Changing a nanobody against 3-dehydroquinate dehydratase

The target is 3-dehydroquinate dehydratase, a shikimate pathway enzyme, from an unclassified Spirochaetota bacterium.

Target sequence: MICVSIADVSIEEACNIASRAEICEIRLDRLNFEESHLPELFGCGNTVATFRPCKKADDELRMKTLARAIECGATYVDVEVENSDSFKKYIKDCASTHKCKTIVSYHDYEKTPSMRELELLINWCFDSGADIAKIACFNSSYCDAARILSLYSFDRPIISIGMGEAGKITRVAAILLGAPFTYASIDEGKGTAPGQIDSVTLTKIIDLIRGSNGK

Starting nanobody: DVQLVESGGGSVQAGGSLRLSCAASGKTSDYYAMGWFRQAPGKEREGVAAGFAKIDLTYYADSVKGRFTVSLDNAENTVYLQMNSLKPEDTALYYCAAGRFPGGLALSAEGYDYWGQGTQVTVSS

A model of the two together, with the target as the first chain:
């Protein structure tokens, strides 16, 4: 599946996109929403509830909003591994009660850690209650991208993504190497992370590699 | 409610060494990152070095790579900064910080909720 990242649009537009996408990530930190909007945002399809740290919300508000998104029908919830143990436990417990899967994520915007460090990060994600571990690291070289892709040899469900220009190949390869889904932007240039590819282009590339329509 | 107490600052000649320490107390289970920041007179506070309490993963500013080493002692809830080959431009007020969520950038002050009072490091030429 290709997960469309939704950010920097009106709530009306976000709901419209969510109703059409195979799966979408709702970036609550990047939307101007009210609590009354959550049933519509998370009730109309396969959604990933994401609320990154931001100035408009403290951790308590983030935690309660994510829990509400789960109650409204989110299929996945994304929780940063660096959150407190109480935050991660609260969200995991809520997700388990509502048939929602927990993604525990780590982002490194400065570098791609060593192979040993990446393995420690994956283990930390799963020890934090992950159903899926997500690793997203800035790739300064194609060697970094290769290291990111090597994580798919880990015998557990992961999403391993390289950020930046050198990491674009990892967004294509992720789904082909066993990731549950990869992340794409709505349109060219409307990404939520460095090096994101638009969903139409990403679909075309994957289809060309697989041959026609899931053979 | 976390309290951070720095120690080990002082004056040293260029090329010398100092070791800073920072003891954390209180709700230490509420954070996973500890780091060192510095602020020189007339400059903005900058990240120097950081590490995670739960895993052996460290980050360094380019200006200190190879000279400074951050380490964490989880049993003592203490972070250390070993500063070798000190230069006059390392002169600053050094702050210890702890964060519940560093925002994906270990050397960014935004991710740190708790701060020490700072300890002065002075490197003379």

The site spans strand residues Glu80 and Tyr106 to Asp108, loops bearing Pro53, Glu82 and Tyr109 to Pro113, and helical residues including Asp85, Arg116, Glu117, Leu120, Leu121 and Trp124. Numbering is sequential along each chain, with no antibody scheme, and every trial changes the binder. All structures and outcomes here are computed predictions about the interface, not measurements.

Q: Gly104 in CDR3 grazes the target's Glu82 and His107 to Tyr109. How does p.Gly104His alter the interaction?

A: The predicted interaction is greatly diminished. No reliable pose emerges; perhaps the loop cannot accommodate a side chain here.

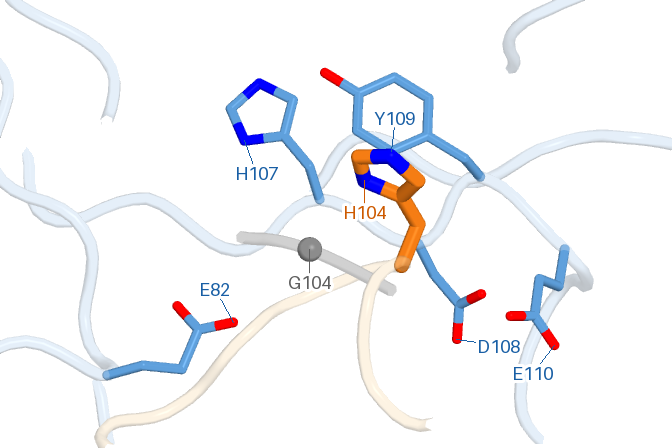
The p.Gly104His variant laid onto the earlier pose, with the old residue gray, the new orange, and target Glu82 and His107 to Glu110 blue. Throughout, dashed lines are the polar contacts of just the one model drawn; some don't hold up in repeat predictions, and the text doesn't count them.

Q: Lys54 in CDR2 rests against the target's Trp124. Does p.Lys54Glu improve, impair or maintain predicted binding?

A: It likely impairs it severely, and the model cannot place the binder confidently. A negative charge probably suits neither the aromatic ring nor this acidic site.

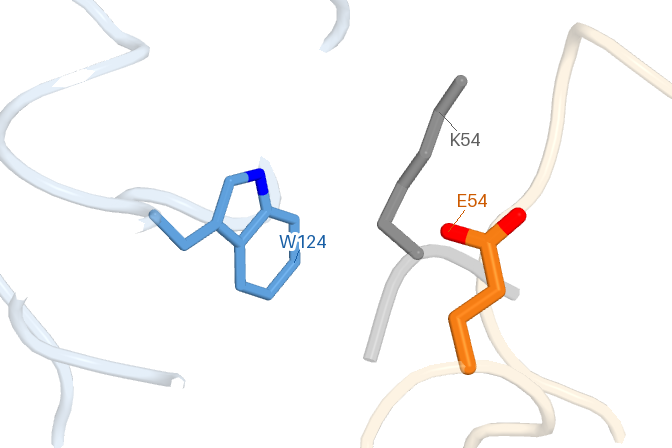
Close-up of p.Lys54Glu with target Trp124.

Q: Arg100 in CDR3 brushes the target's Asp59 and Glu82 to Ser84. Is p.Arg100Phe predicted to be a stronger binder than the current lead, or a weaker one?

A: A weaker one, by prediction, with no dependable pose. Phenylalanine removes a positive charge near two acidic side chains, which may explain it.

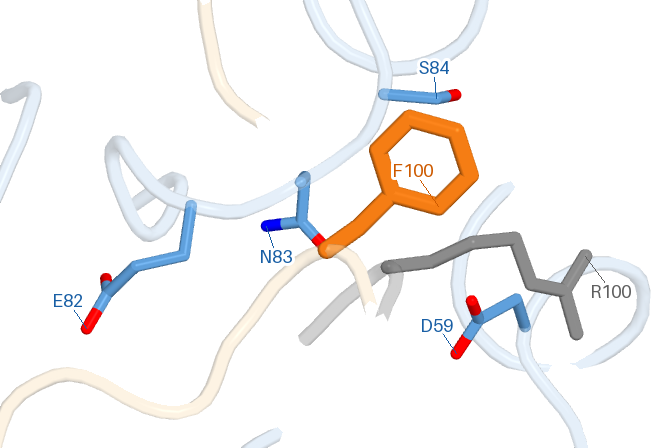
The p.Arg100Phe variant laid onto the earlier pose, with target Asp59 and Glu82 to Ser84.

Q: Ala106 in CDR3 just reaches the target's Glu110. Is p.Ala106Pro predicted to bind less well than the current lead?

A: No, better binding is predicted, and this becomes the current lead. Proline settles against Glu110, and the binder's Gly104 gains a backbone-to-backbone hydrogen bond with target Tyr109. The rigid ring may hold the loop in a suitable shape.

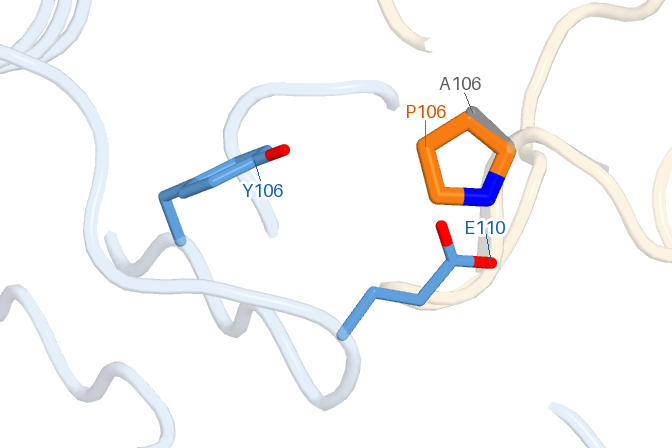
Close-up of p.Ala106Pro with target Tyr106 and Glu110.

Q: In this lead, Arg100 forms a salt bridge with the target's Asp59. True or false: p.Arg100Thr strengthens modelled binding.

A: False; predicted binding gets much weaker. Threonine only skims target Asp59, Glu82 and Asn83. Both neutral replacements fare worse, suggesting that arginine's charge and reach matter.

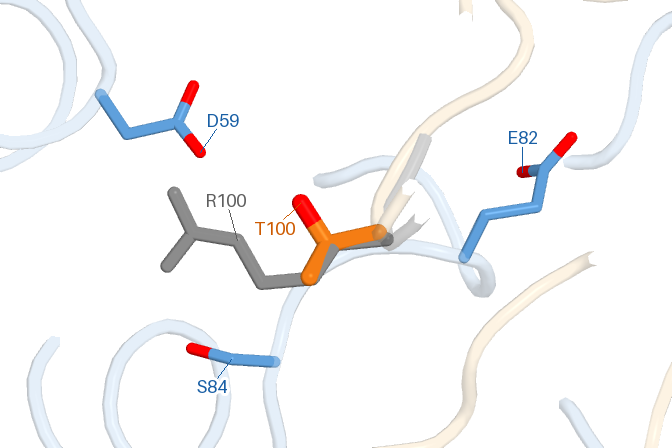
Close-up of p.Arg100Thr with target Asp59, Glu82 and Ser84.

Q: Tyr112 in CDR3 has no lasting contact with the target. Does p.Tyr112Pro improve on the current lead?

A: No, predicted binding declines. Proline makes no lasting contact either, but the binder's Phe101 leaves target Glu82 and Gly104 loses its bond to target Tyr109. Tyrosine may support the loop from behind.

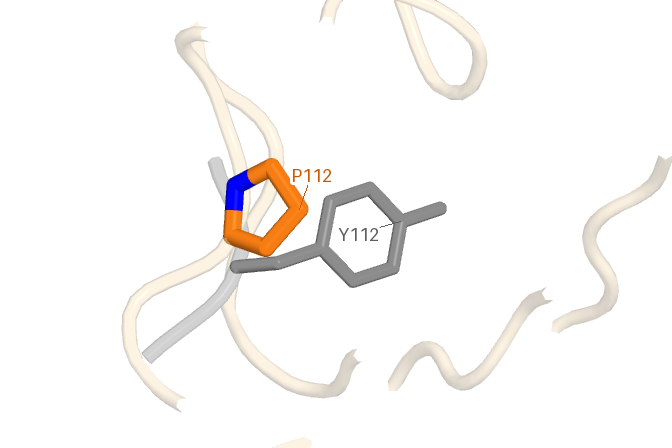
Close-up of p.Tyr112Pro, with no target residue near enough to draw.

Q: Pro102 in CDR3 also lacks a consistent target contact. What does p.Pro102Ile do to the interaction?

A: The modelled interaction is enhanced, and the change is kept. Isoleucine gains no consistent contact, so the contacts do not explain the result.

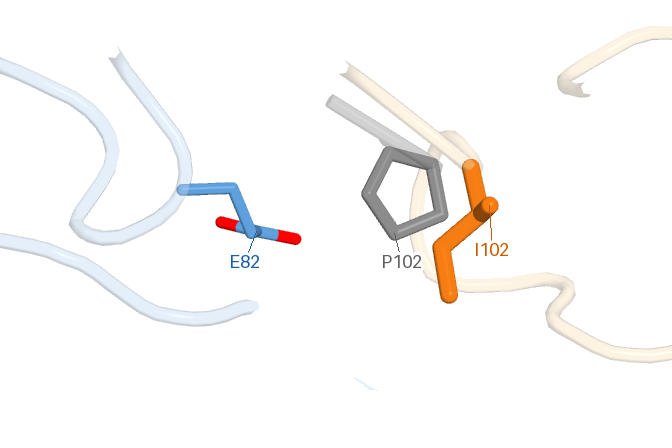
Close-up of p.Pro102Ile with target Glu82.

Q: Asp56 in CDR2 makes a salt bridge with the target's Arg116. Will p.Asp56Ile help, harm or preserve computed binding?

A: It likely harms it greatly. Isoleucine lies against target Glu117 and Leu120, while the binder's Ile55 loses target Leu120 and Leu121. In CDR3, Ile102 gains target Pro53 and Glu82 as Phe101 leaves Pro53. The new packing apparently cannot replace the charge pair.

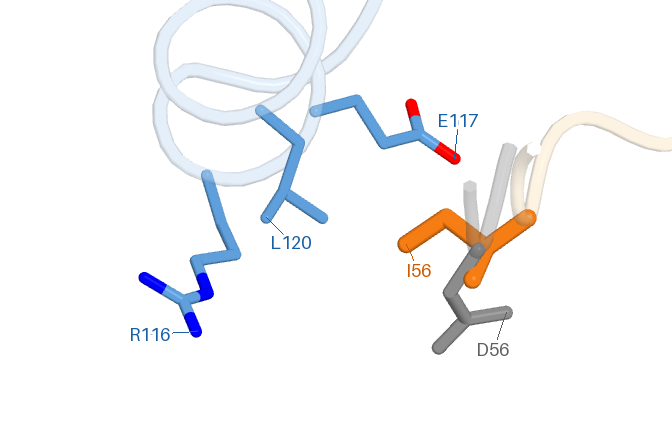
Close-up of p.Asp56Ile with target Arg116, Glu117 and Leu120.

Q: Gly104 now hydrogen-bonds to the backbone of target Tyr109. Which better describes p.Gly104Phe as modelled, stronger or weaker than the current lead?

A: Weaker, in the prediction. Phenylalanine holds no stable contact. The binder's Ile102 takes up target Pro53 and Glu80, Phe101 loses Pro53 and Glu82, and Arg100 approaches the like-charged target Arg62. The side chain seems to rearrange the loop.

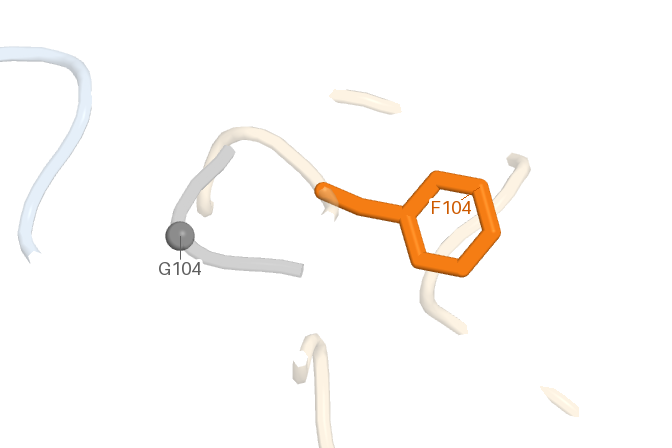
Close-up of p.Gly104Phe, the old binder laid onto the new pose, with no target residue near enough to draw.

Q: Leu57 in CDR2 nestles against the target's Pro113, Glu117 and Leu121. Is p.Leu57Pro expected to bind less well?

A: Yes, far weaker binding is expected, and no convincing pose is found. Proline probably spoils leucine's fit and may also distort the backbone.

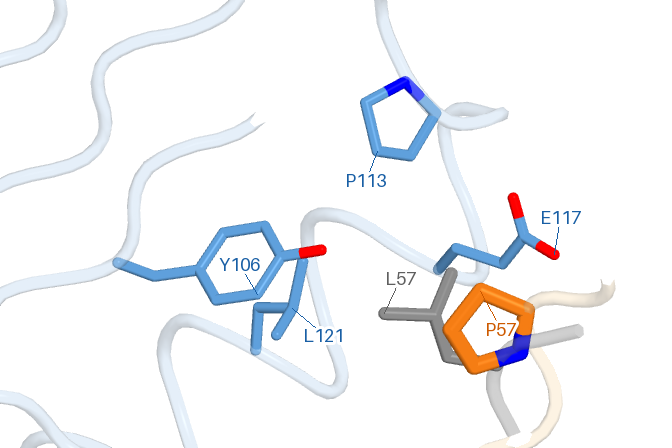
Close-up of p.Leu57Pro with target Tyr106, Pro113, Glu117 and Leu121.

Q: Asp56 still pairs with the target's Arg116. True or false: p.Asp56Leu strengthens predicted binding.

A: False; computed binding gets far weaker. Leucine hardly reaches target Glu117. The binder's Lys54 loses a salt bridge to target Asp85, Tyr32 leaves target Ser84, and Ile102 again displaces Phe101 at target Pro53. Both hydrophobic replacements point to a need for the negative charge.

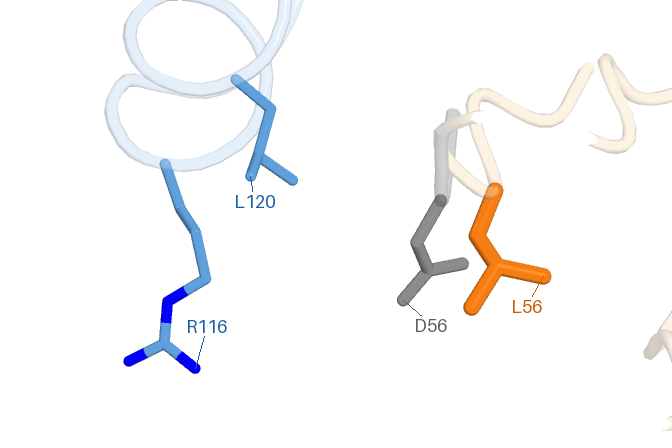
Close-up of p.Asp56Leu with target Arg116 and Leu120.

Q: Tyr59 in CDR2 hydrogen-bonds to the target's Tyr106 and Asp108, and leans on Asp108 and Lys111. Is modelled binding improved with p.Tyr59His?

A: Yes, predicted binding improves, giving a new lead. Histidine keeps the Asp108 and Lys111 contacts but drops the bond to Tyr106, which the binder's Phe52 also leaves. Ile102 replaces Phe101 against target Pro53 and Glu82. The smaller polar ring may fit better beside Asp108, though the contacts show no clear gain.

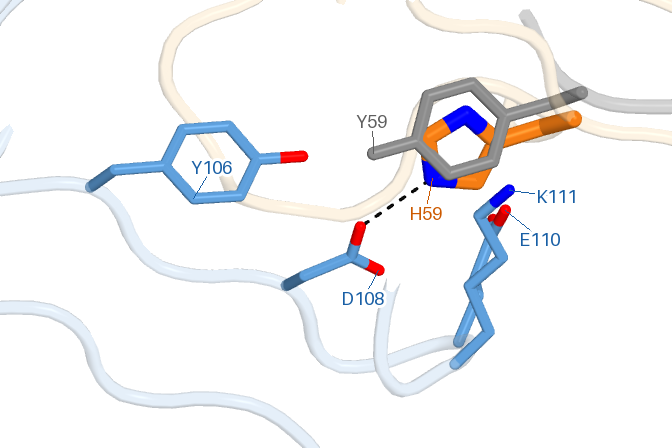
Close-up of p.Tyr59His with target Tyr106, Asp108, Glu110 and Lys111.

Q: Gly104 retains its backbone bond to target Tyr109. How does p.Gly104Ala affect the interaction?

A: The predicted interaction is sharply diminished. Alanine makes no lasting contact. The binder's Tyr32 gains target Trp124, but Asp56 loses packing on target Arg116, and Thr58 and Leu107 lose backbone bonds to target Glu117 and Glu110. Since even a methyl group is costly, the loop may need a backbone shape that glycine best allows.

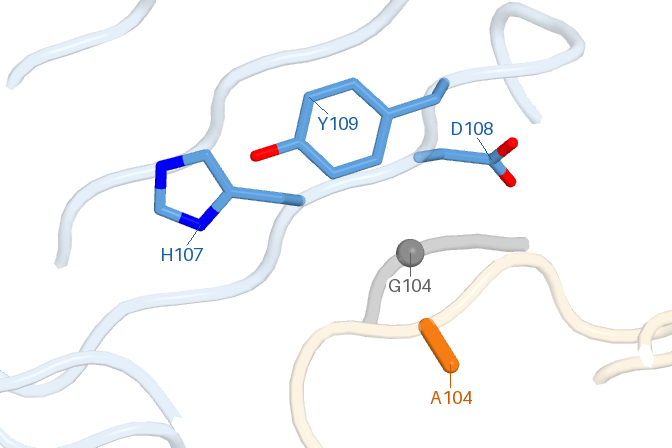
Close-up of p.Gly104Ala with target His107, Asp108 and Tyr109.

Q: Tyr32 in CDR1 lies against the target's Glu82 and Ser84 and hydrogen-bonds to the backbone of Asp85. Does p.Tyr32Ser improve, impair or maintain computed binding?

A: It likely improves it, and the change carries forward. Serine hydrogen-bonds to Glu82, while the binder's Phe101 takes over from Ile102, covering target Pro53, Glu80 and Glu82. A small hydroxyl side chain may satisfy the carboxylate while leaving room for CDR3.

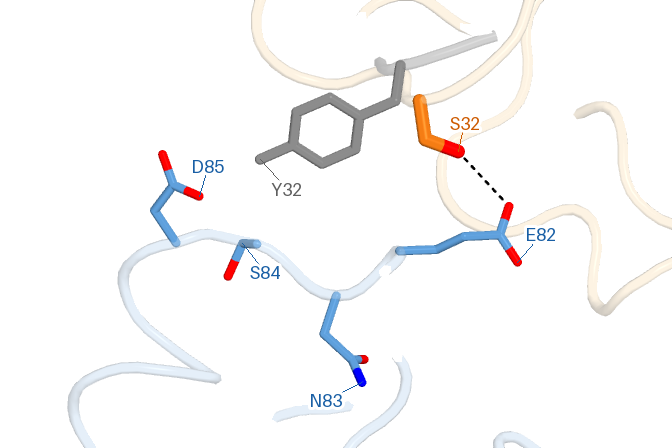
Close-up of p.Tyr32Ser with target Glu82 to Asp85.

Q: Leu57 now touches the target's Tyr106, Pro113, Glu117 and Leu121. Is p.Leu57Met predicted to be a stronger or a weaker binder than the current lead?

A: A much weaker one, as modelled. Methionine touches the same residues, and the binder's Asp56 gains a backbone bond to target Arg116. However, Thr58 loses its backbone bonds to target Lys111 and Glu117, and Ser32 its bond to target Glu82. As with proline, leucine's branched shape seems hard to replace.

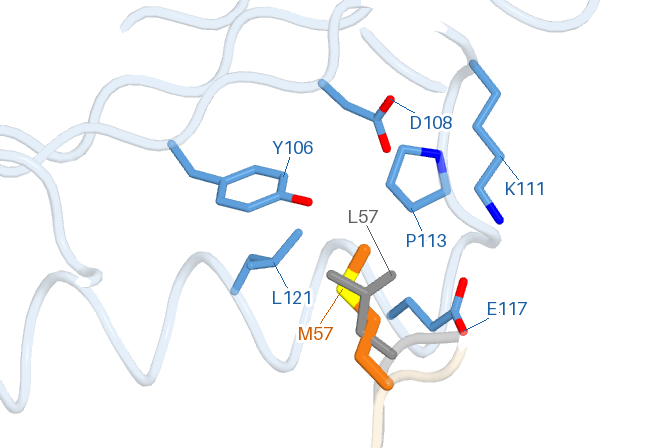
Close-up of p.Leu57Met with target Tyr106, Asp108, Lys111, Pro113, Glu117 and Leu121.

The best design is p.Tyr32Ser/p.Tyr59His/p.Pro102Ile/p.Ala106Pro, predicted to bind far better than the start, with a confidently modelled interface.

Final sequence: DVQLVESGGGSVQAGGSLRLSCAASGKTSDYSAMGWFRQAPGKEREGVAAGFAKIDLTHYADSVKGRFTVSLDNAENTVYLQMNSLKPEDTALYYCAAGRFIGGLPLSAEGYDYWGQGTQVTVSS

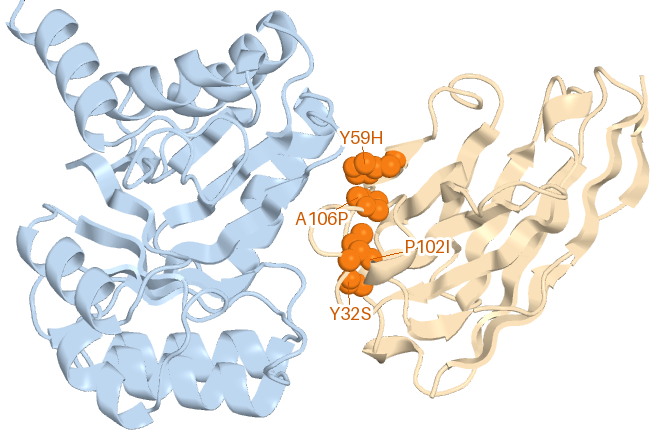
The final complex, target pale blue and binder pale orange, with changed side chains as orange spheres.

For this target, the predictions favor a CDR2 that lays Phe52, Ile55 and Leu57 over the patch around target Leu120, Leu121 and Trp124. They favor complementary charges alongside, binder Lys54 for target Asp85 and binder Asp56 for target Arg116. Compact hydrogen-bonding side chains suit binder positions 32 and 59, facing target Glu82 and Asp108.

In CDR3, they favor Phe101 over target Pro53, isoleucine at 102, glycine at 104 and proline at 106, with backbone bonds to target Glu82, Tyr109 and Glu110. Binder Arg100 and Tyr112 appear worth keeping, although neither is among the final contacts. The predictions argue against reversing the charge at binder position 54, neutralizing 56 or 100, reshaping Leu57, putting proline at 112, or adding a side chain at 104.